Biochemist: The target is the polymerase beta nucleotidyltransferase domain-containing protein from Candidatus Atribacteria bacterium RBG_16_35_8.

Target sequence: MKATAVYKKREEEILDKIVSLLKEDIKPNRILLFGSRAVGKYNPGSDFDIAVDGKKIDVRRMRELKEKLEEVLGLHKVDIIFLESVDKEFENIILRRGKILYERCT

Starting nanobody: QVQLVESGGGLVQAGGSLRLSCAASGYTYSIYMYGWFRQAPGKEREGVAAMLVVSGTTLYADSVKGRFTISRDKGKNTVYLQMDSLKPEDTATYYCAAGSLDSGGPQYDHWGQGTQVTVSS

Structure prediction before any mutation:
């Protein structure tokens, strides 16, 4: 197995765990990956940039969620933003360039 | 309490360059995102560039992509906007803004006073 294939499989496993935790704690409408990992300009050590289409949670709950994520992420770090908290222009950029990881069925 | 202070605005000819600075002070540990915004007379304020604090990921409005660069000096808690190939349409008041994780309100919690950029033809 090539080193690239191992890193990609590991990335997918990490993303699945991130999605599972966010679904449980936030119950969002959508979860997106953005930043360097979404556009393929990353290295294996790059952080995860995650956007949530859902209700913003308070800082205490966010801290608790990040602690759970750190147990899953190992040495990687995660940025989590809520789409309702960013400017409309930047929200549109994230939606155009990001990858949908999860979307709630209506 | 977070304070943001912009500097570096001025008058410049089309095709020229300016570098804006935004010095952040106070309780900055909860800030997850910095942004630059601009507002021309009679227009709505618009986002220009943003940077996530942990990853350094940058976002740019289409109108400035390839011409403007947001960057940060980690040691000095200072955010920059390098503006190259300036056009008269870039004339506006430019604001530095920051978003914190502890806000229950809308987008950005902290704003600077703004700095004027005027681009002459």
């Amino acid at each position: 197995m090539k080193a690239t294939a191992v890193y990609k499989k590991r990335e997918e496993e990490i993303l699945d765990k991130i999605v599972s935790l966010l679904k449980e704690d936030i119950k969002p409408n959508r979860i997106l990956l953005f930043g360097s990992r979404a556009v393929g300009k990353y290295n294996p050590g790059s952080d995860f940039d995650i956007a949530v289409d859902g209700k913003k949670i308070d800082v205490r709950r966010m801290r608790e969620l990040k602690e759970k994520l750190e147990e899953v992420l190992g040495l990687h770090k995660v940025d989590i933003i809520f789409l309702e908290s960013v400017d409309k222009e930047f929200e549109n950029i994230i939606l155009r360039r990001g990858k949908i990881l999860y979307e709630r069925c209506t | 309490q977070v304070q943001l202070v912009e500097s570096g605005g001025g008058l410049v000819q089309a095709g020229g360059s300016l570098r804006l600075s935004c010095a952040a002070s106070g309780y900055t540990y909860s800030i997850y995102m910095y942004g630059w915004f601009r507002q021309a007379p009679g227009k709505e304020r618009e986002g220009v560039a943003a940077m996530l604090v942990v990853s350094g990921t940058t976002l740019y409005a289409d109108s400035v992509k390839g011409r403007f660069t947001i960057s940060r000096d980690k040691g000095k808690n200072t955010v920059y906007l390098q503006m190259d190939s300036l056009k008269p349409e870039d004339t506006a008041t430019y604001y530095c803004a920051a978003g914190s994780l502890d806000s229950g309100g809308p987008q950005y919690d902290h704003w600077g006073q703004g700095t004027q950029v005027t681009v002459s033809s």

Structural biologist: All structures and binding effects here are computed, not measured.

Biochemist: Numbering sequentially along each chain, is A50P+V54I+T57K+Y108F an improvement over the starting nanobody?

Structural biologist: No, it's a predicted step backward. Neither design docks convincingly, so contacts can't explain these CDR2 and CDR3 changes. The starting design remains the parent.

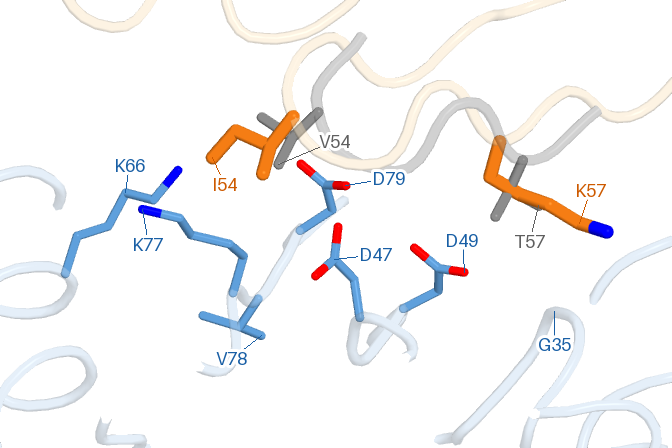
V54I and T57K with target Asp49, Lys77 and Asp79; close-ups show old side chains gray, new ones orange and target residues blue. In every panel, a dashed line is a polar contact in that particular model; the text counts only contacts that most of the models share.

Biochemist: Would L101W be worth keeping?

Structural biologist: Yes, predicted binding improves, making this the parent. A credible pose appears, with Trp101 in CDR3 against the target's helical Val59 and Met62. The broad indole probably covers more hydrophobic surface than leucine can.

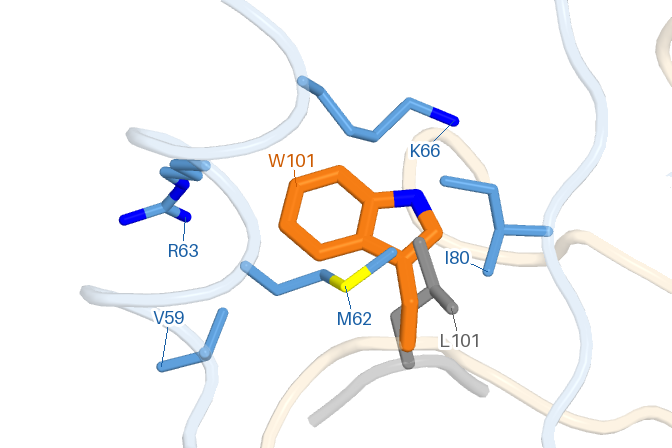
L101W with target Val59 and Met62.

Biochemist: Does V54Q+S55Y compromise recognition?

Structural biologist: Yes, severely, in the prediction. In the parent's CDR2, Val54 rests against target Lys77 and Asp79, while Ser55 hydrogen-bonds to target Asp49 and Asp79. The mutant has no reliable pose. Tyrosine may be too bulky here, though glutamine could share the blame.

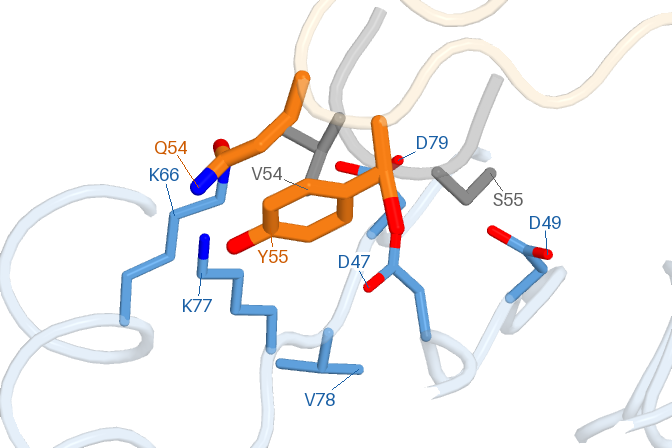
V54Q and S55Y with target Asp49, Lys77 and Asp79.

Biochemist: Is L52N+Q107W better, worse or the same as the parent?

Structural biologist: Much worse, as modelled, and the pose dissolves. The parent's Leu52 touches target Phe34 and Ile81, hydrophobic partners that asparagine would probably suit poorly. Tryptophan also replaces the glutamine that hydrogen-bonds to target Val86's backbone.

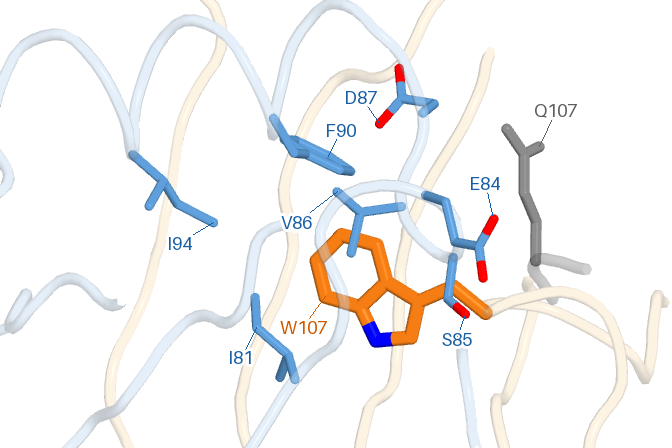
Q107W, overlaid on the earlier pose, with target Ser85, Val86 and Asp87.

Biochemist: Does Y32N+V54I improve binding?

Structural biologist: Yes, by prediction, and both carry forward. Ile54 keeps valine's contacts, reaches target Asp47 and adds a backbone hydrogen bond to target Asp79. In CDR1, Asn32 only grazes target Ile81, where tyrosine packed. A snugger CDR2 may help, but neither mutation is isolated.

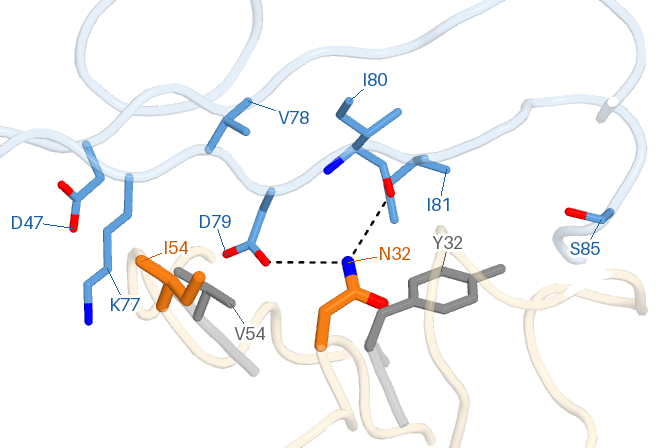
Y32N and V54I with target Asp47, Asp79 and Ile81.

Biochemist: Gain, loss or no change from D102S?

Structural biologist: A large predicted loss. The binder's Asp102 only brushes the target helix bearing Arg63 and Lys66, so serine may forfeit longer-range charge attraction in this pose. The binder also loses Leu52's contact with target Ile81 and Ser103's backbone bond to target Lys56.

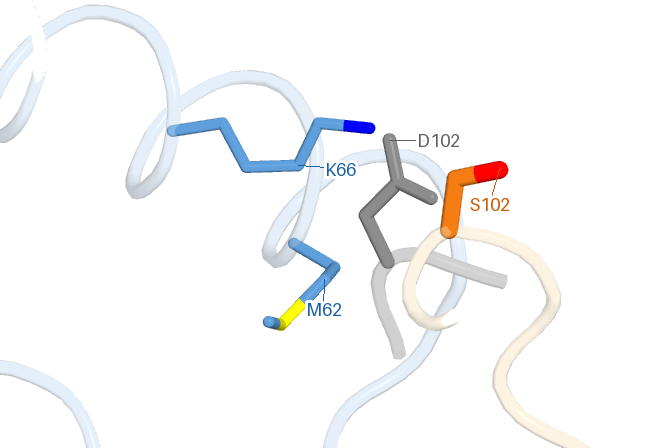
D102S with target Met62 and Lys66.

Biochemist: Does I54R+T57D+S103E+Q107W improve on the parent?

Structural biologist: No, it's a big predicted step backward, with no dependable pose. The parent's Thr57 hydrogen-bonds to target Asp49, which would probably repel an aspartate. The other three replaced residues also touch the target, so the cause stays uncertain.

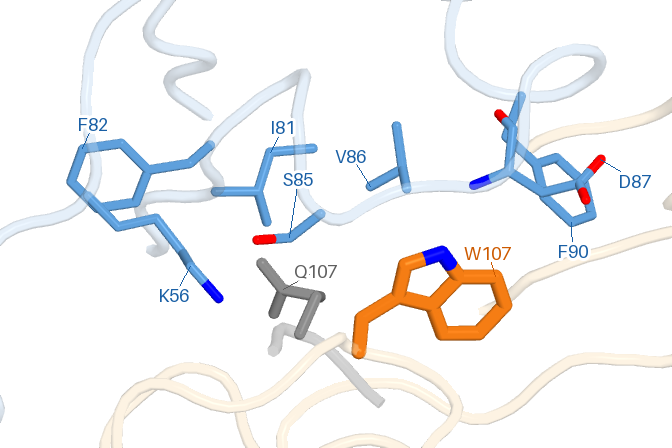
Q107W with target Ser85, Val86 and Asp87.

Biochemist: Would L52F+S103G+G104R+P106S be worth adopting?

Structural biologist: No, predicted binding declines. Phe52 retains target Phe34 and Ile81 but loses leucine's contacts with Asp49 and Asp79. In CDR3, Gly103 lacks serine's backbone bond to target Lys56, which Arg104 and Ser106 merely skim. Either loop could be responsible.

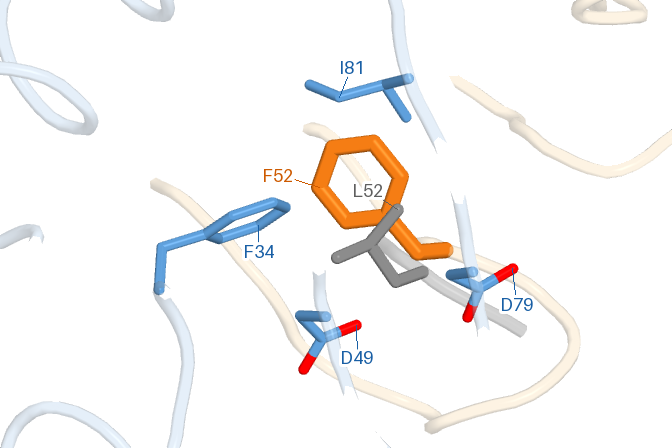
L52F with target Phe34, Asp49, Asp79 and Ile81.

Biochemist: Does S55R+G105K harm recognition?

Structural biologist: Yes, the model has it badly compromised, with no convincing pose. Arginine might seem suited to target Asp49 and Asp79, but may not fit where serine does. Lysine, meanwhile, replaces a glycine whose backbone bonds to target Lys56, and could be repelled.

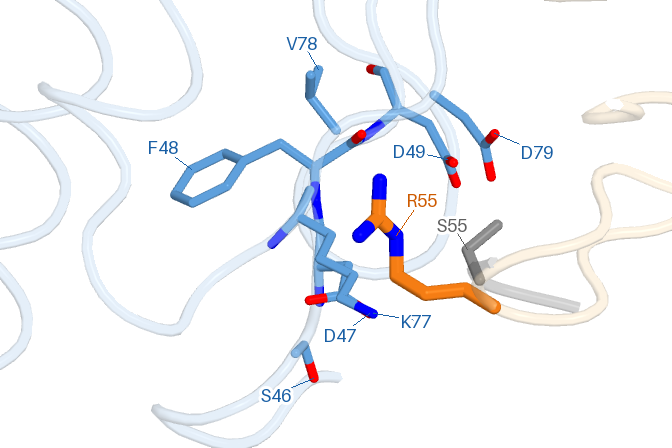
S55R, overlaid on the earlier pose, with target Asp49 and Asp79.

Biochemist: Is V53T+D102S+Q107S+Y108H better, worse or the same?

Structural biologist: Better, as predicted, and it becomes the parent. Ser102 and Ser107 hydrogen-bond to the backbones of target Ile80 and Ser85, respectively, and His108 bonds to target Asp87. Thr53 makes no lasting contact. The binder's Trp101 leaves target Met62 and Lys66 for Ile81, bonding to the backbones of Phe82 and Ser85. D102S fares badly alone, so its effect apparently depends on its neighbors.

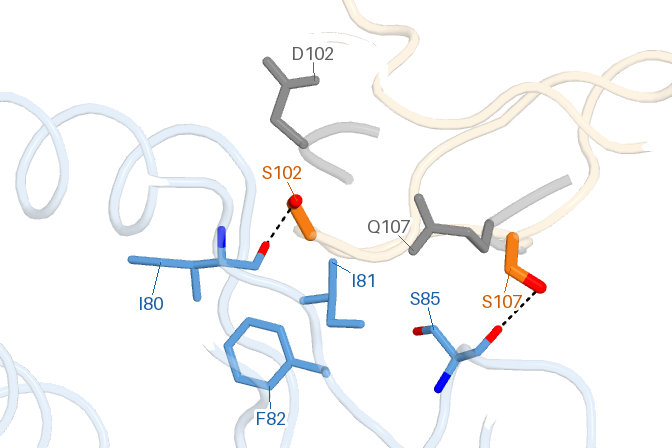
D102S and Q107S, with the old binder overlaid on the new pose, beside target Ile80 and Ser85.

Biochemist: Does M33F+S107R improve binding?

Structural biologist: Yes, in the prediction, and both stay. Arg107 preserves the bond to target Ser85's backbone and adds a salt bridge to target Asp87. That is a plausible explanation, although Phe33, with no steady target contact, could act indirectly.

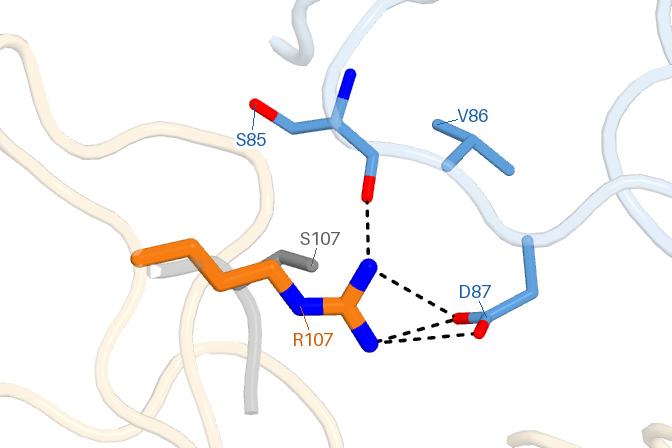
S107R with target Ser85, Val86 and Asp87.

Biochemist: Gain, loss or no change from I54L+W101F?

Structural biologist: A large computed loss. Leu54 keeps isoleucine's contacts. Phe101, however, loses tryptophan's packing against target Phe90 and its hydrogen bonds to Ser85 and Asp87, and the binder's Arg107 salt bridge disappears. I suspect the smaller ring, which has no NH to donate.

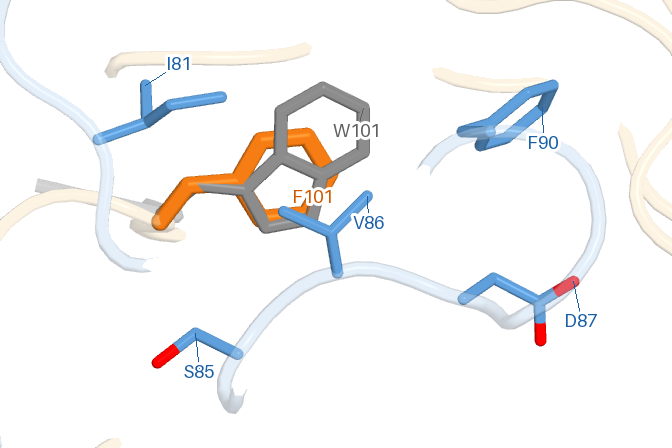
W101F with target Ile81, Asp87 and Phe90.

Biochemist: Is S55P an improvement?

Structural biologist: No, it's a major predicted step backward, leaving no trustworthy pose. Proline has neither a hydroxyl nor a backbone NH, so it probably cannot reproduce serine's bonds to target Asp49 and Asp79. It may also distort CDR2.

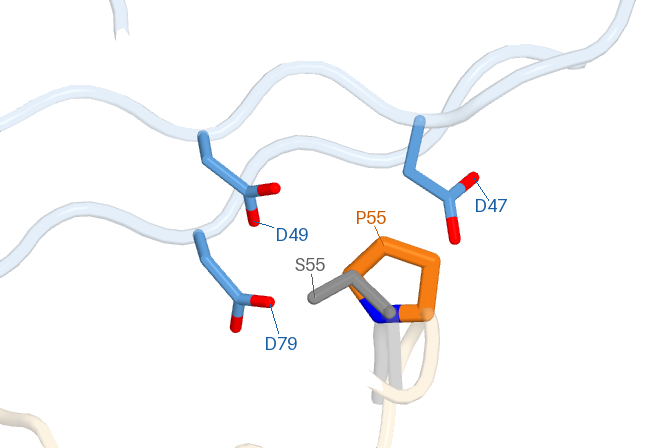
S55P, overlaid on the earlier pose, with target Asp49 and Asp79.

Biochemist: Would N32Y+W101Y be worth keeping?

Structural biologist: No, predicted binding declines sharply. The pose shifts: Tyr32 settles against target Ile81, while Tyr101 abandons tryptophan's site for target Met62, Lys66 and Ile80. The two tyrosines may compete for space near Ile81.

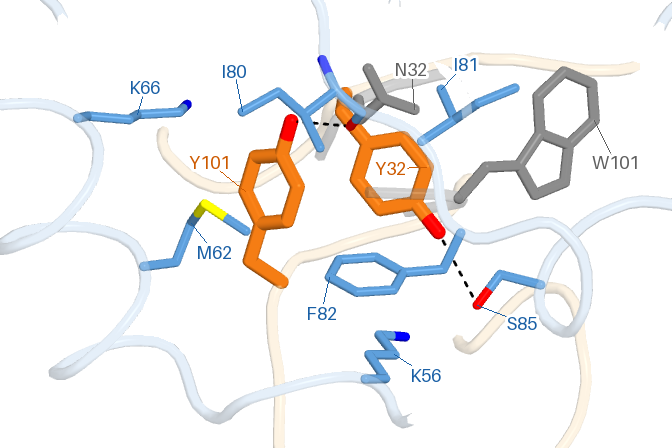
N32Y and W101Y, with the old binder overlaid on the new pose, beside target Met62, Lys66 and Ile81.

Biochemist: Does A50G compromise recognition?

Structural biologist: Yes, greatly, according to the model. In CDR2, alanine's methyl packs against target Phe90, which glycine hardly reaches. The binder's Arg107 also loses its bond to target Ser85. That methyl seems to fill a small hydrophobic gap, and glycine may loosen the backbone too.

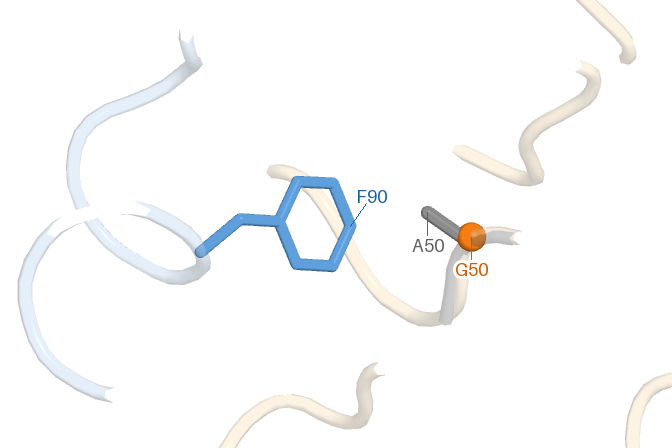
A50G with target Phe90.

Biochemist: How does W101A+S103W compare with the parent?

Structural biologist: It's predicted to be far worse. Ala101 keeps target Ile81 and the backbone bond to Phe82, but loses Ser85, Val86, Asp87 and Phe90. Trp103 gains packing against target Val59, Met62 and Lys66, which apparently cannot compensate.

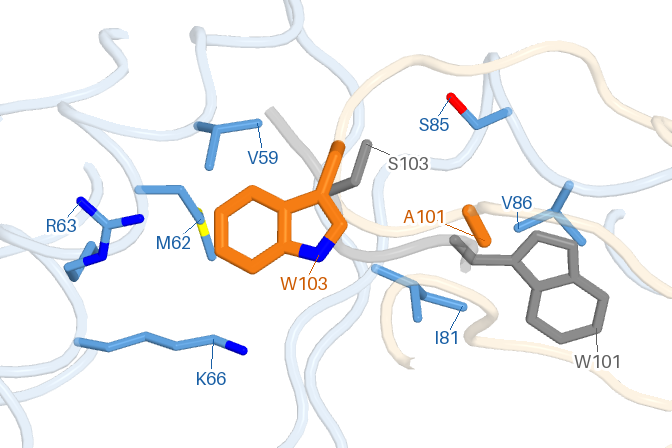
W101A and S103W with target Met62, Lys66, Ile81 and Val86.

Biochemist: Does N32Y+G105K improve binding?

Structural biologist: No, it makes predicted binding much worse. Lys105 loses glycine's backbone bond to target Lys56, Tyr32 lands on target Ser85, and the pose shifts, pulling the binder's Trp101 off target Ile81 and Phe82. Either mutation could cause that.

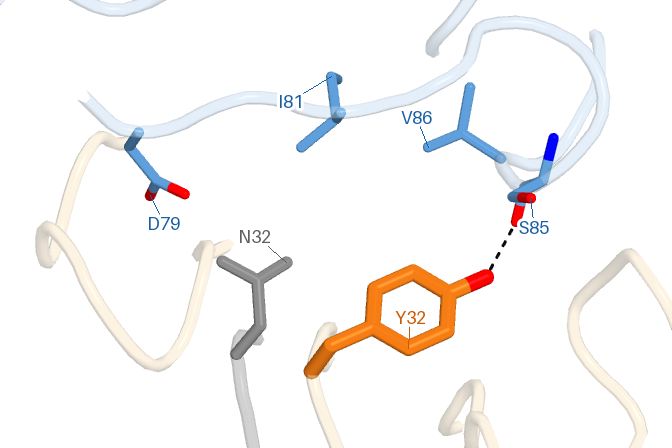
N32Y with target Ile81 and Ser85.

Biochemist: Which design is best overall?

Structural biologist: The one carrying Y32N+M33F+V53T+V54I+L101W+D102S+Q107R+Y108H, with a confidently modelled interface and far better predicted binding than the start.

Its sequence: QVQLVESGGGLVQAGGSLRLSCAASGYTYSINFYGWFRQAPGKEREGVAAMLTISGTTLYADSVKGRFTISRDKGKNTVYLQMDSLKPEDTATYYCAAGSWSSGGPRHDHWGQGTQVTVSS

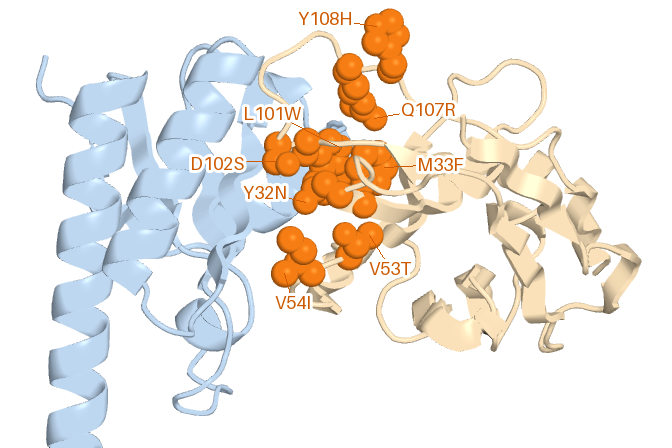
The final complex, target pale blue and binder pale orange, with side chains that differ from the start as orange spheres.

Biochemist: What does this target want from a binder?

Structural biologist: In CDR3, the predictions favor tryptophan at 101, supplying both packing and hydrogen bonds from target Ile81 to Phe90. They also favor arginine at 107 beside target Asp87, and glycine at 105 beside target Lys56.

In CDR2, they favor small hydroxyl-bearing Ser55 and Thr57 at the target's aspartates, aliphatic Leu52 and Ile54 alongside, and Ala50's methyl against target Phe90. The binder's Phe37 and Leu59 also cover Phe90, and its Asp62 pairs with target Arg96, though none of those three is varied.

They disfavor proline at 55, glycine at 50 and, in combination with other mutations, bulky residues at 55, smaller ones at 101, lysine at 105, tryptophan at 107 and restoring tyrosine at 32.